Nanobody mutations against a Nocardioides LuxR family regulator

The site on this target, a LuxR family transcriptional regulator from Nocardioides, posed a problem of mixed chemistry. Its helices set aliphatic side chains among aspartates, arginines and small polar groups, so a binder had to cover greasy surface while compensating polar atoms for the water they lost. Binding was never measured, and all structures and outcomes described here were computed predictions.

Target sequence: MSSNGVASLAPSLVNSPAGSPGFGEVQPPGVTVADTDLVLLSCLADGATLHEVARRLHISHRTASRRLSEICASLGVSRPIQAVAWAARRGLI

Starting nanobody (VHH): QVQLQESGGGLVQPGGSLRLSCAASGDTDSIRVIGWYRQSPGKQRELVATITSTDYIVHVYSVKGRFTISRENAKNAWYLQMNSLKPEDTGVYYCHASLEGDRSSWGQGTQVTVSS

A model of the two together, with the target as the first chain:
Amino acid sequence: MSSNGVASLAPSLVNSPAGSPGFGEVQPPGVTVADTDLVLLSCLADGATLHEVARRLHISHRTASRRLSEICASLGVSRPIQAVAWAARRGLI
Amino acid sequence: QVQLQESGGGLVQPGGSLRLSCAASGDTDSIRVIGWYRQSPGKQRELVATITSTDYIVHVYSVKGRFTISRENAKNAWYLQMNSLKPEDTGVYYCHASLEGDRSSWGQGTQVTVSS
């Protein structure tokens, strides 16, 4: 299963295909959004900083930044706004 | 170690309401995020709502306006108020806690059935 050492990923995260960023892949989305990832993406959609994300999740800024990068990689996108757009299009935020 | 126990599921007609409860015990001060998930037959478990220990709340779009997650301040209990229930809301609902130190805990689940 996909992610090492990310608390938000117990059993909810599955492999994401490496696909075109910001484009819906034909492959079914195998990724179940973890509750901590939803908080992270929702905060970003509200215009919050990574410091605010870190505060709300009780993690370091460095951990928040790393998790955001992992989310982008798992979704096959390169920029955080693309991850937020993905979540919004699927009705997650 | 945190143990979670869900309750409040049942059979209800479309348009009806149910309130799910999630009671936590053990090292509850380590809880950072509580999530409600549901698993419909033949589908993967999906997140429906979250609340952080700092009371930041998110509801997914399909339940926004119908479901409300909340927390009991003095106790380690969380609720999911489900109104205007639809047959598509049928499934097993799980409470999940994301804990400090990259740990987590799942409840056993409670069945919600919305059928006429």

Residues were numbered sequentially along each chain, not by an antibody scheme. Each trial mutated the template, meaning the best nanobody so far, which at first was the starting design.

Trial 1. Binder glycine 35 was changed to histidine and tyrosine 56 to isoleucine. Gly35, in CDR1, had grazed target Asp35. Tyr56, in CDR2, had packed against target Val39, Ser42, Cys43 and Arg56, hydrogen bonding to the Ser42 and Asp46 side chains and the Ser42 and Cys43 backbone. The variant's predicted binding fell far below the template's. No reliable pose emerged, so either crowding by histidine or loss of the tyrosine's contacts could have been responsible.

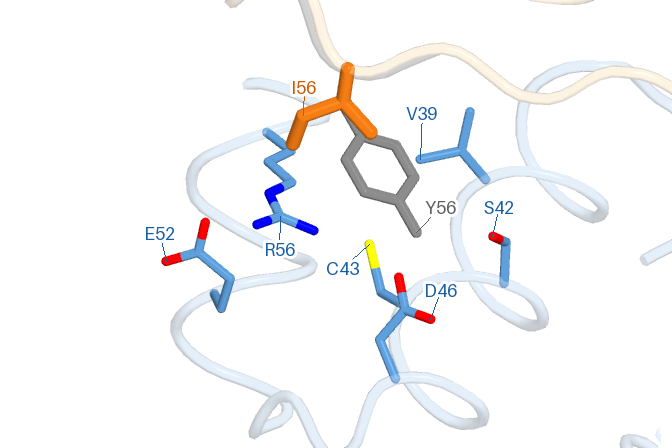
Tyrosine 56 to isoleucine, overlaid on the template's pose, with the old side chain gray, the new one orange and target residues including Val39, Ser42 and Asp46 blue. The close-ups each come from a single predicted structure, whose polar contacts are dashed; only those that persist from model to model count as bonds in the text.

Trial 2. Binder tyrosine 56 was changed to valine and aspartate 102 to glutamate. Tyr56 had lain against the target helix bearing Ser42, while Asp102, in CDR3, had no stable contact. Against the target, the variant was predicted to perform far worse than the template. It could not be placed with confidence. Valine was probably unable to replace the ring and its hydroxyl, though its effect was not isolated.

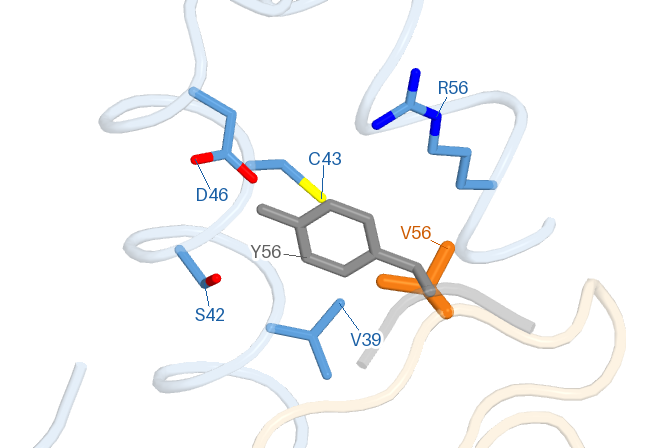
Tyrosine 56 to valine, beside target Val39, Ser42, Cys43, Asp46 and Arg56.

Trial 3. Binder tyrosine 56 was changed to aspartate and valine 58 to isoleucine. Both CDR2 residues had touched target Ser42, with Val58 also meeting target Leu38. With these mutations, modelled binding appeared greatly diminished. The pose was too uncertain to read, but a carboxylate near target Asp46 could have introduced repulsion where there had been a hydrogen bond.

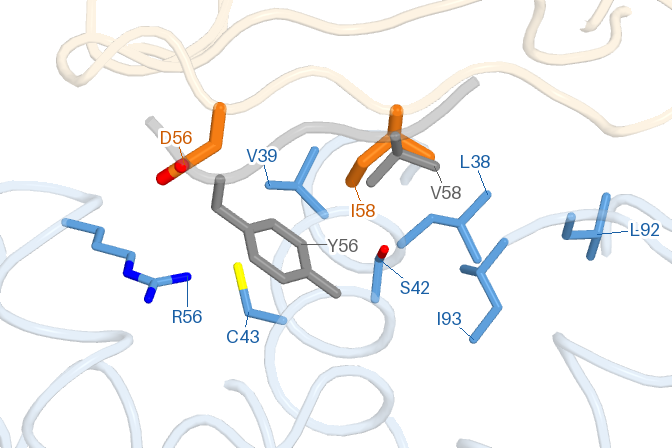
Tyrosine 56 to aspartate and valine 58 to isoleucine, near target Leu38, Val39 and Ser42.

Trial 4. Binder threonine 54 was changed to glutamine and tyrosine 56 to tryptophan. Thr54, in CDR2, had brushed target Arg55, Arg56 and His58, while Tyr56 had bonded to target Ser42 and Asp46. In predicted binding, the variant underperformed the template by a wide margin. No dependable complex resulted. Tryptophan, although aromatic, is bulkier and has no hydroxyl, which may have made it a poor substitute.

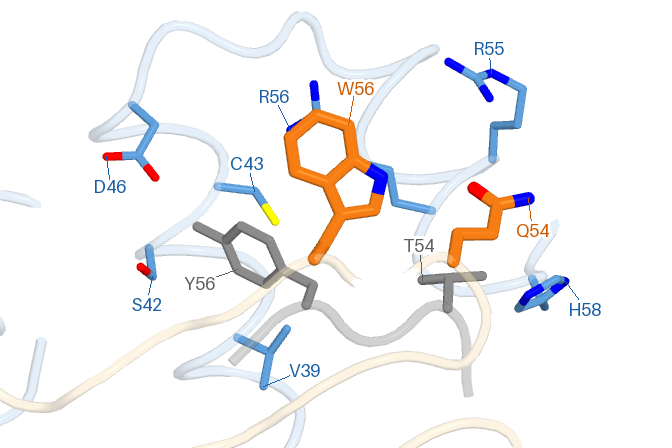
Threonine 54 to glutamine and tyrosine 56 to tryptophan, near target Ser42, Asp46, Arg56 and His58.

Trial 5. Binder valine 33 was changed to threonine and tyrosine 56 to glutamine. Val33, in CDR1, had rested on target Asp35 and Thr36, and Tyr56 farther along that helix. The variant was computed to perform much worse against the target than the template. Its placement remained unresolved. Glutamine can form hydrogen bonds, but presumably lacked the reach and flat packing surface of tyrosine, and the threonine may have added a cost.

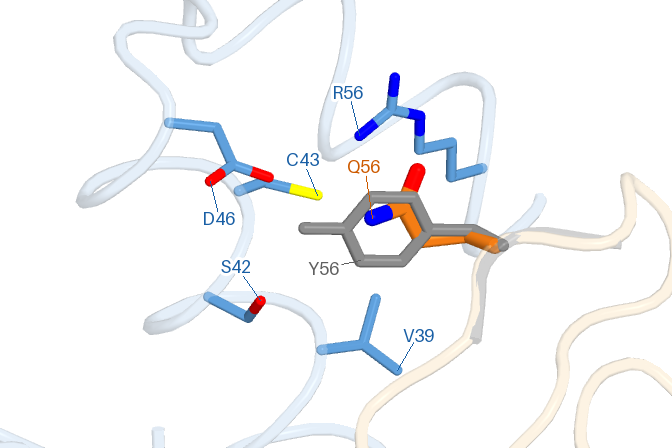
Tyrosine 56 to glutamine, overlaid on the template's pose beside target Val39, Ser42 and Asp46.

Trial 6. Binder aspartate 102 was changed to glutamate and serine 104 to lysine. Neither CDR3 residue had touched the target consistently. In their new form, predicted binding appeared enhanced, and this variant became the template. The pose shifted and Glu102 formed a salt bridge with target Arg66, while Lys104 found no lasting partner. Binder framework residue Tyr37 lost its packing and side-chain hydrogen bond with target Asp35. Glutamate's extra methylene plausibly brought its charge within reach of the arginine, but the two mutations were not separated.

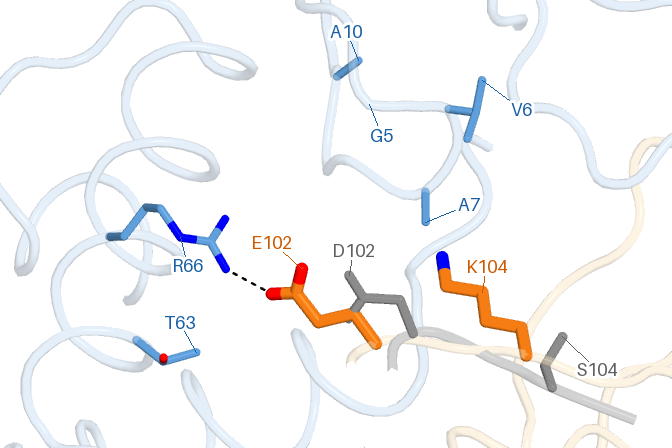
Aspartate 102 to glutamate and serine 104 to lysine, with target residues including Thr63 and Arg66.

Trial 7. Binder serine 53 was changed to asparagine and tyrosine 56 to phenylalanine. In this template Ser53, in CDR2, had only skimmed target His58, while Tyr56 had kept its original contacts. The variant's modelled binding trailed the template's badly. In a shifted pose, Asn53 still skimmed His58 and binder Val58 gained contact with target Val39. Phe56 packed against target Val39, Cys43 and Arg56 but made none of the tyrosine's hydrogen bonds. This suggested that the hydroxyl mattered, although the asparagine could have contributed.

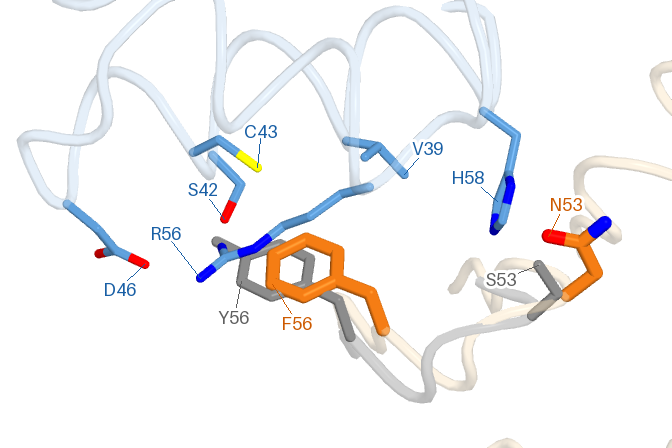
Serine 53 to asparagine and tyrosine 56 to phenylalanine, near target Ser42, Asp46 and His58.

Trial 8. Binder arginine 32 was changed to asparagine. This CDR1 arginine had leaned on target His58. Against the target, the variant was predicted to perform on par with the template, which was retained. Asn32 packed against target Leu57 and His58 and hydrogen bonded to the Leu57 backbone. The long, positive side chain seemed dispensable, yet the added contacts brought no evident gain.

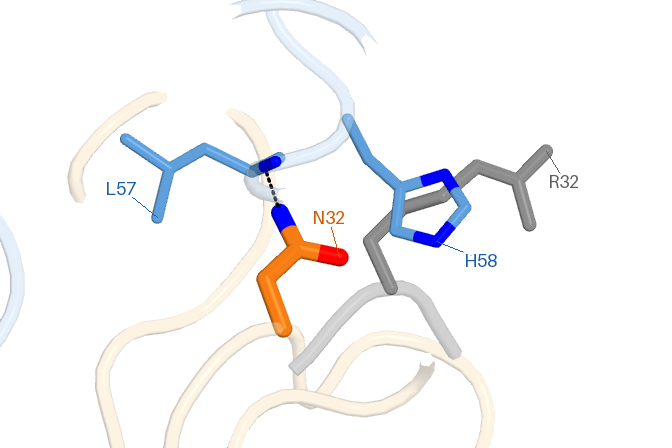
Arginine 32 to asparagine, beside target Leu57 and His58.

Trial 9. Binder arginine 32 was changed to asparagine and isoleucine 57 to alanine. Arg32 had contacted target His58, whereas Ile57, in CDR2, had no persistent target partner. With both mutations, computed binding appeared enhanced, and both were carried forward. Asn32 lay against His58, and Ala57 made no stable contact. As the pose adjusted, binder Tyr37 recovered its packing and hydrogen bond with target Asp35, and binder Thr54 eased off target Arg56. Because the asparagine alone had been neutral, the alanine was implicated, perhaps through loop shape, though no direct contact explained this.

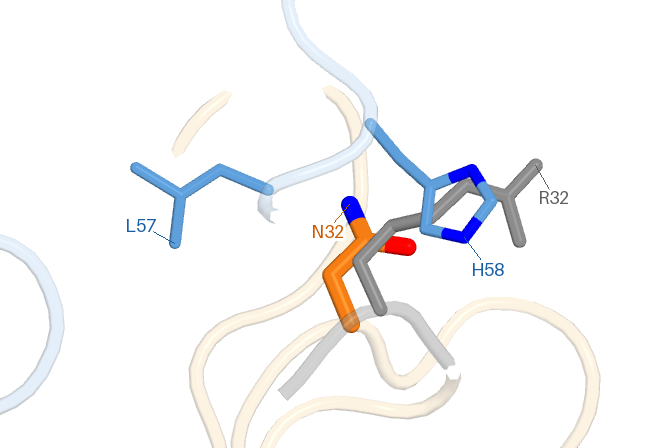
Arginine 32 to asparagine, with target Leu57 and His58 drawn.

Trial 10. Binder tyrosine 56 was changed to valine and histidine 96 to arginine. Tyr56 had held its network around target Ser42, and His96, in CDR3, had hydrogen bonded to target Asp35. The variant's expected binding fell far short of the template's. No trustworthy pose was obtained. Offering the aspartate a positive charge apparently did not make up for removing the tyrosine, and arginine's bulk may itself have interfered.

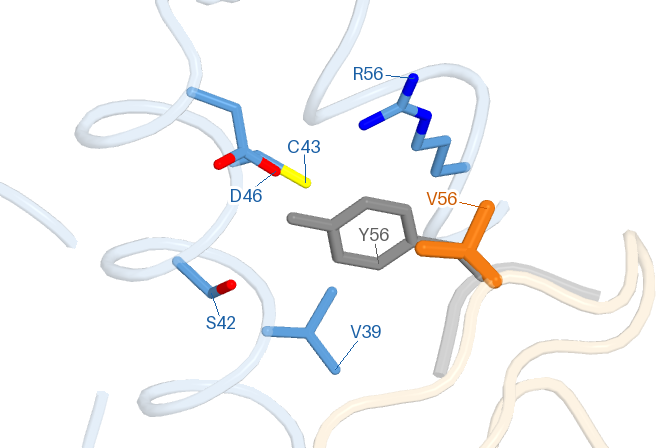
Tyrosine 56 to valine, overlaid on the template's pose near target Ser42, Cys43 and Asp46.

Trial 11. Binder threonine 54 was changed to aspartate. The threonine had made only glancing contact with target Arg55, Arg56 and His58. Against the target, the variant was predicted to perform better than the template, and replaced it. The pose moved, Asp54 packed against target Arg56 and formed a salt bridge with it, and binder Thr52 also reached that arginine. The gain from this lone mutation most likely came from matching a negative charge to a basic patch.

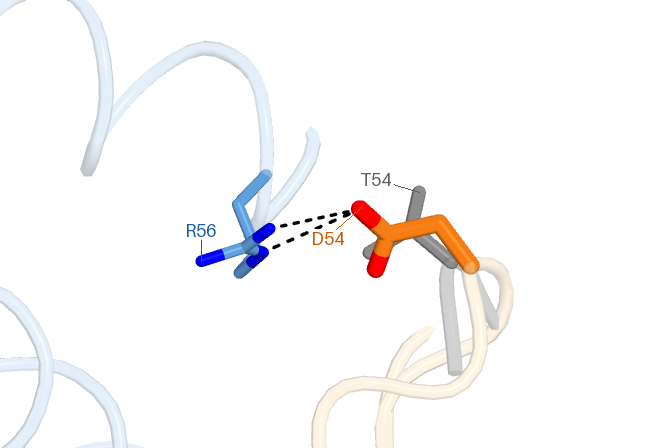
Threonine 54 to aspartate beside target Arg56, with the earlier binder overlaid on the variant's pose.

Trial 12. Binder threonine 50 was changed to valine and serine 98 to arginine. Thr50, in CDR2, had lightly touched target Asp35, Leu38 and Val39, and Ser98, in CDR3, had hydrogen bonded to Asp35. With these mutations, predicted binding appeared diminished. Val50 packed more closely on the same residues, while Arg98 formed a salt bridge with target Asp35 and touched target Thr36. However, the altered pose cost binder Tyr37 its hydrogen bonds to Asp35, and binder Val33 its contact with Thr36. The displaced interactions may have been worth more than the new ones.

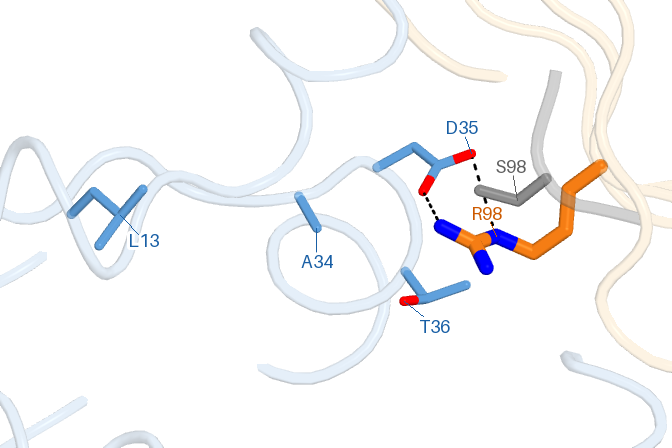
Serine 98 to arginine, near target Leu13, Ala34, Asp35 and Thr36.

Trial 13. Binder valine 33 was changed to threonine and serine 53 to isoleucine. Val33 had covered target Asp35 and Thr36, and Ser53 in this template had hydrogen bonded to target His58. In modelled binding, the variant greatly underperformed the template. Thr33 kept only the Asp35 contact, and Ile53 met His58 without a hydrogen bond. The pose shifted, pressing binder Thr50 onto target Asp35 and loosening binder Asp54's packing on target Arg56. Either change in polarity could have been costly.

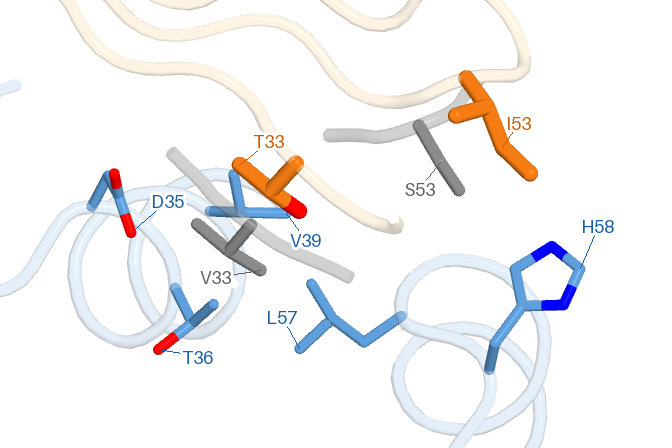
Valine 33 to threonine and serine 53 to isoleucine, near target Asp35, Thr36 and His58.

Trial 14. Binder isoleucine 34 was changed to asparagine and histidine 96 to leucine. Ile34, in CDR1, had scarcely reached target Asp35, to which His96 had hydrogen bonded. The variant was computed to perform far worse against the target than the template. Asn34 had no regular contact, Leu96 merely packed against Asp35, and binder Tyr37 lost its bond to that side chain. Binder Lys104 gained a salt bridge to Asp35 in the new pose, but this probably could not offset the lost donors. The asparagine might also have disturbed the nanobody's own packing.

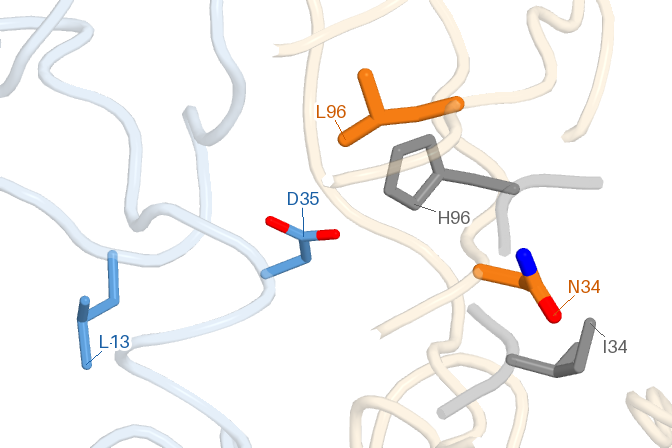
Isoleucine 34 to asparagine and histidine 96 to leucine, with target Leu13 and Asp35.

Trial 15. Binder threonine 52 was changed to glycine. This CDR2 threonine had sat against target Val39 and Arg56. In the presence of glycine, predicted binding appeared sharply diminished. No convincing pose remained. Removing the side chain probably left a gap and made the loop carrying binder Asp54 and Tyr56 more flexible.

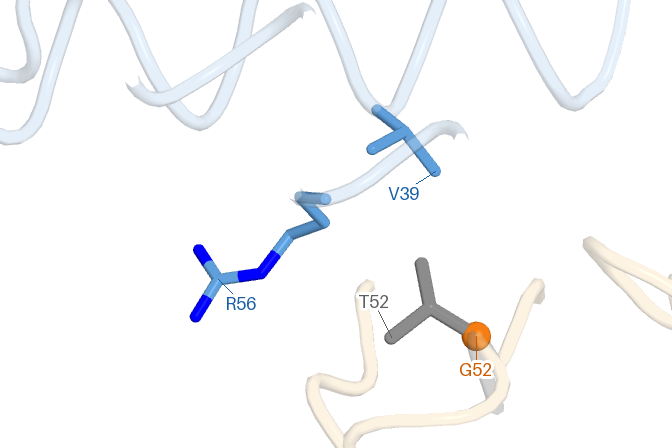
Threonine 52 to glycine, overlaid on the template's pose beside target Val39 and Arg56.

Trial 16. Binder aspartate 54 was changed to serine and tyrosine 56 to leucine. Asp54 had paired with target Arg56, and Tyr56 had linked that arginine with the target helix around Ser42. The variant's predicted binding lagged far behind the template's. In the shifted complex, Ser54 had no sustained contact, Leu56 only brushed target Val39, Cys43 and Arg56, and binder Thr52 lost its packing on Arg56. Both mutations plausibly helped to loosen CDR2.

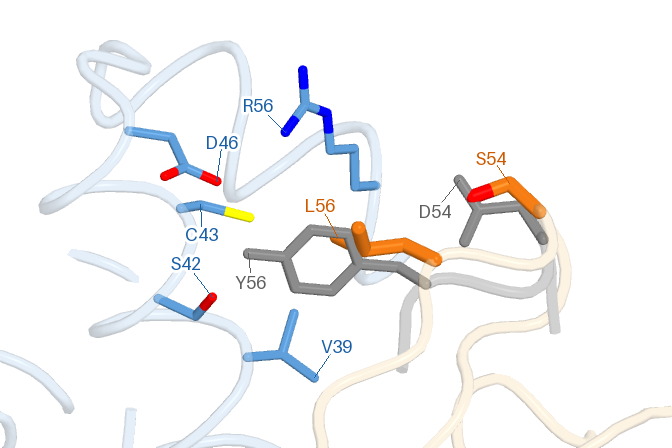
Aspartate 54 to serine and tyrosine 56 to leucine, near target Val39, Cys43 and Arg56.

Trial 17. Binder serine 53 was changed to valine and valine 58 to threonine. Ser53 had hydrogen bonded to target His58, and Val58 had nestled against target Leu38 and Ser42. Against the target, the variant was expected to perform much worse than the template. Val53 hardly met His58, while Thr58 kept its packing and added a hydrogen bond to Ser42. The pose changed, giving binder Tyr37 contacts with target Val31 and Val33, and binder Arg45 a backbone bond with target Gly30. Losing the serine's bond or burying a hydroxyl beside Leu38 may have outweighed these additions.

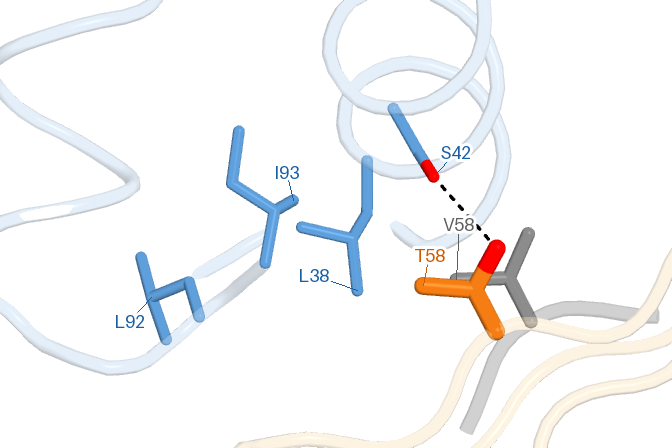
Valine 58 to threonine, among target Leu38, Ser42, Leu92 and Ile93.

Trial 18. Binder valine 58 was changed to leucine. The valine had touched target Leu38 and Ser42. With leucine present, modelled binding appeared diminished. Leu58 kept those contacts and reached target Val39, but the pose moved and binder Tyr56 lost its hydrogen bonds to the backbone of target Ser42 and Cys43. The larger side chain seemed to gain packing at its neighbour's expense.

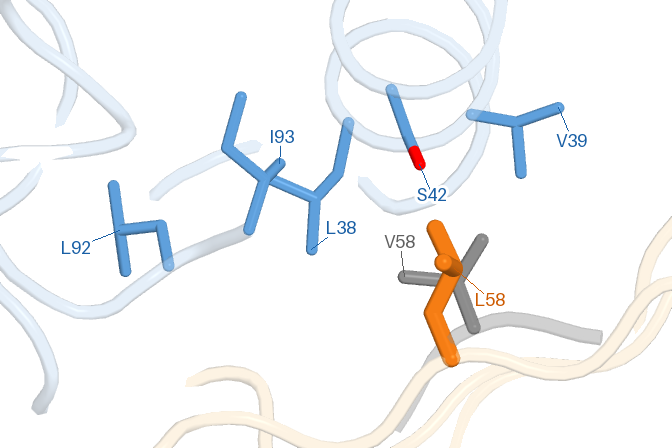
Valine 58 to leucine, among target Leu38, Val39, Ser42, Leu92 and Ile93.

The best design overall came from trial 11 and was predicted to bind far better than the start, with a confidently modelled interface. It carried arginine 32 to asparagine, threonine 54 to aspartate, isoleucine 57 to alanine, aspartate 102 to glutamate and serine 104 to lysine.

Final nanobody: QVQLQESGGGLVQPGGSLRLSCAASGDTDSINVIGWYRQSPGKQRELVATITSDDYAVHVYSVKGRFTISRENAKNAWYLQMNSLKPEDTGVYYCHASLEGERKSWGQGTQVTVSS

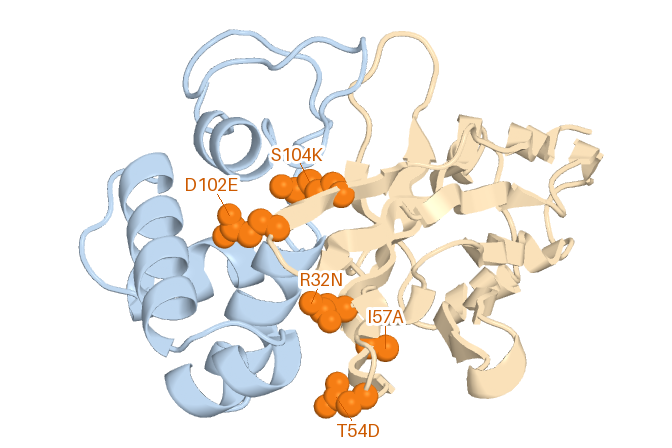
The final complex, with the target pale blue, the binder pale orange and side chains that differ from the start as orange spheres.

For this target, the predictions favored a binder built around CDR2. Binder Tyr56 supplied a ring for packing and a hydroxyl for the polar groups around target Ser42 and Asp46. Every variant that replaced it fared far worse, although each carried a second mutation. Single mutations supported threonine at binder position 52, aspartate at 54 facing target Arg56, and valine over the larger leucine at 58. Paired mutations suggested keeping a small serine at binder position 53, beside target His58.

Around target Asp35, the predictions favored hydrogen bond donors at binder Tyr37, His96 and Ser98, with Val33 packing alongside. They also favored binder Glu102 opposite target Arg66, kept together with Lys104, and Ala57, tested only with Asn32. Binder Leu47, Val60 and Tyr61 supplied framework contacts but were never varied. The changes to avoid were those that stripped CDR2 of its packing, replaced hydrogen bonding side chains with hydrocarbon, or added a contact by displacing the existing hydrogen bonds around target Asp35 and Ser42.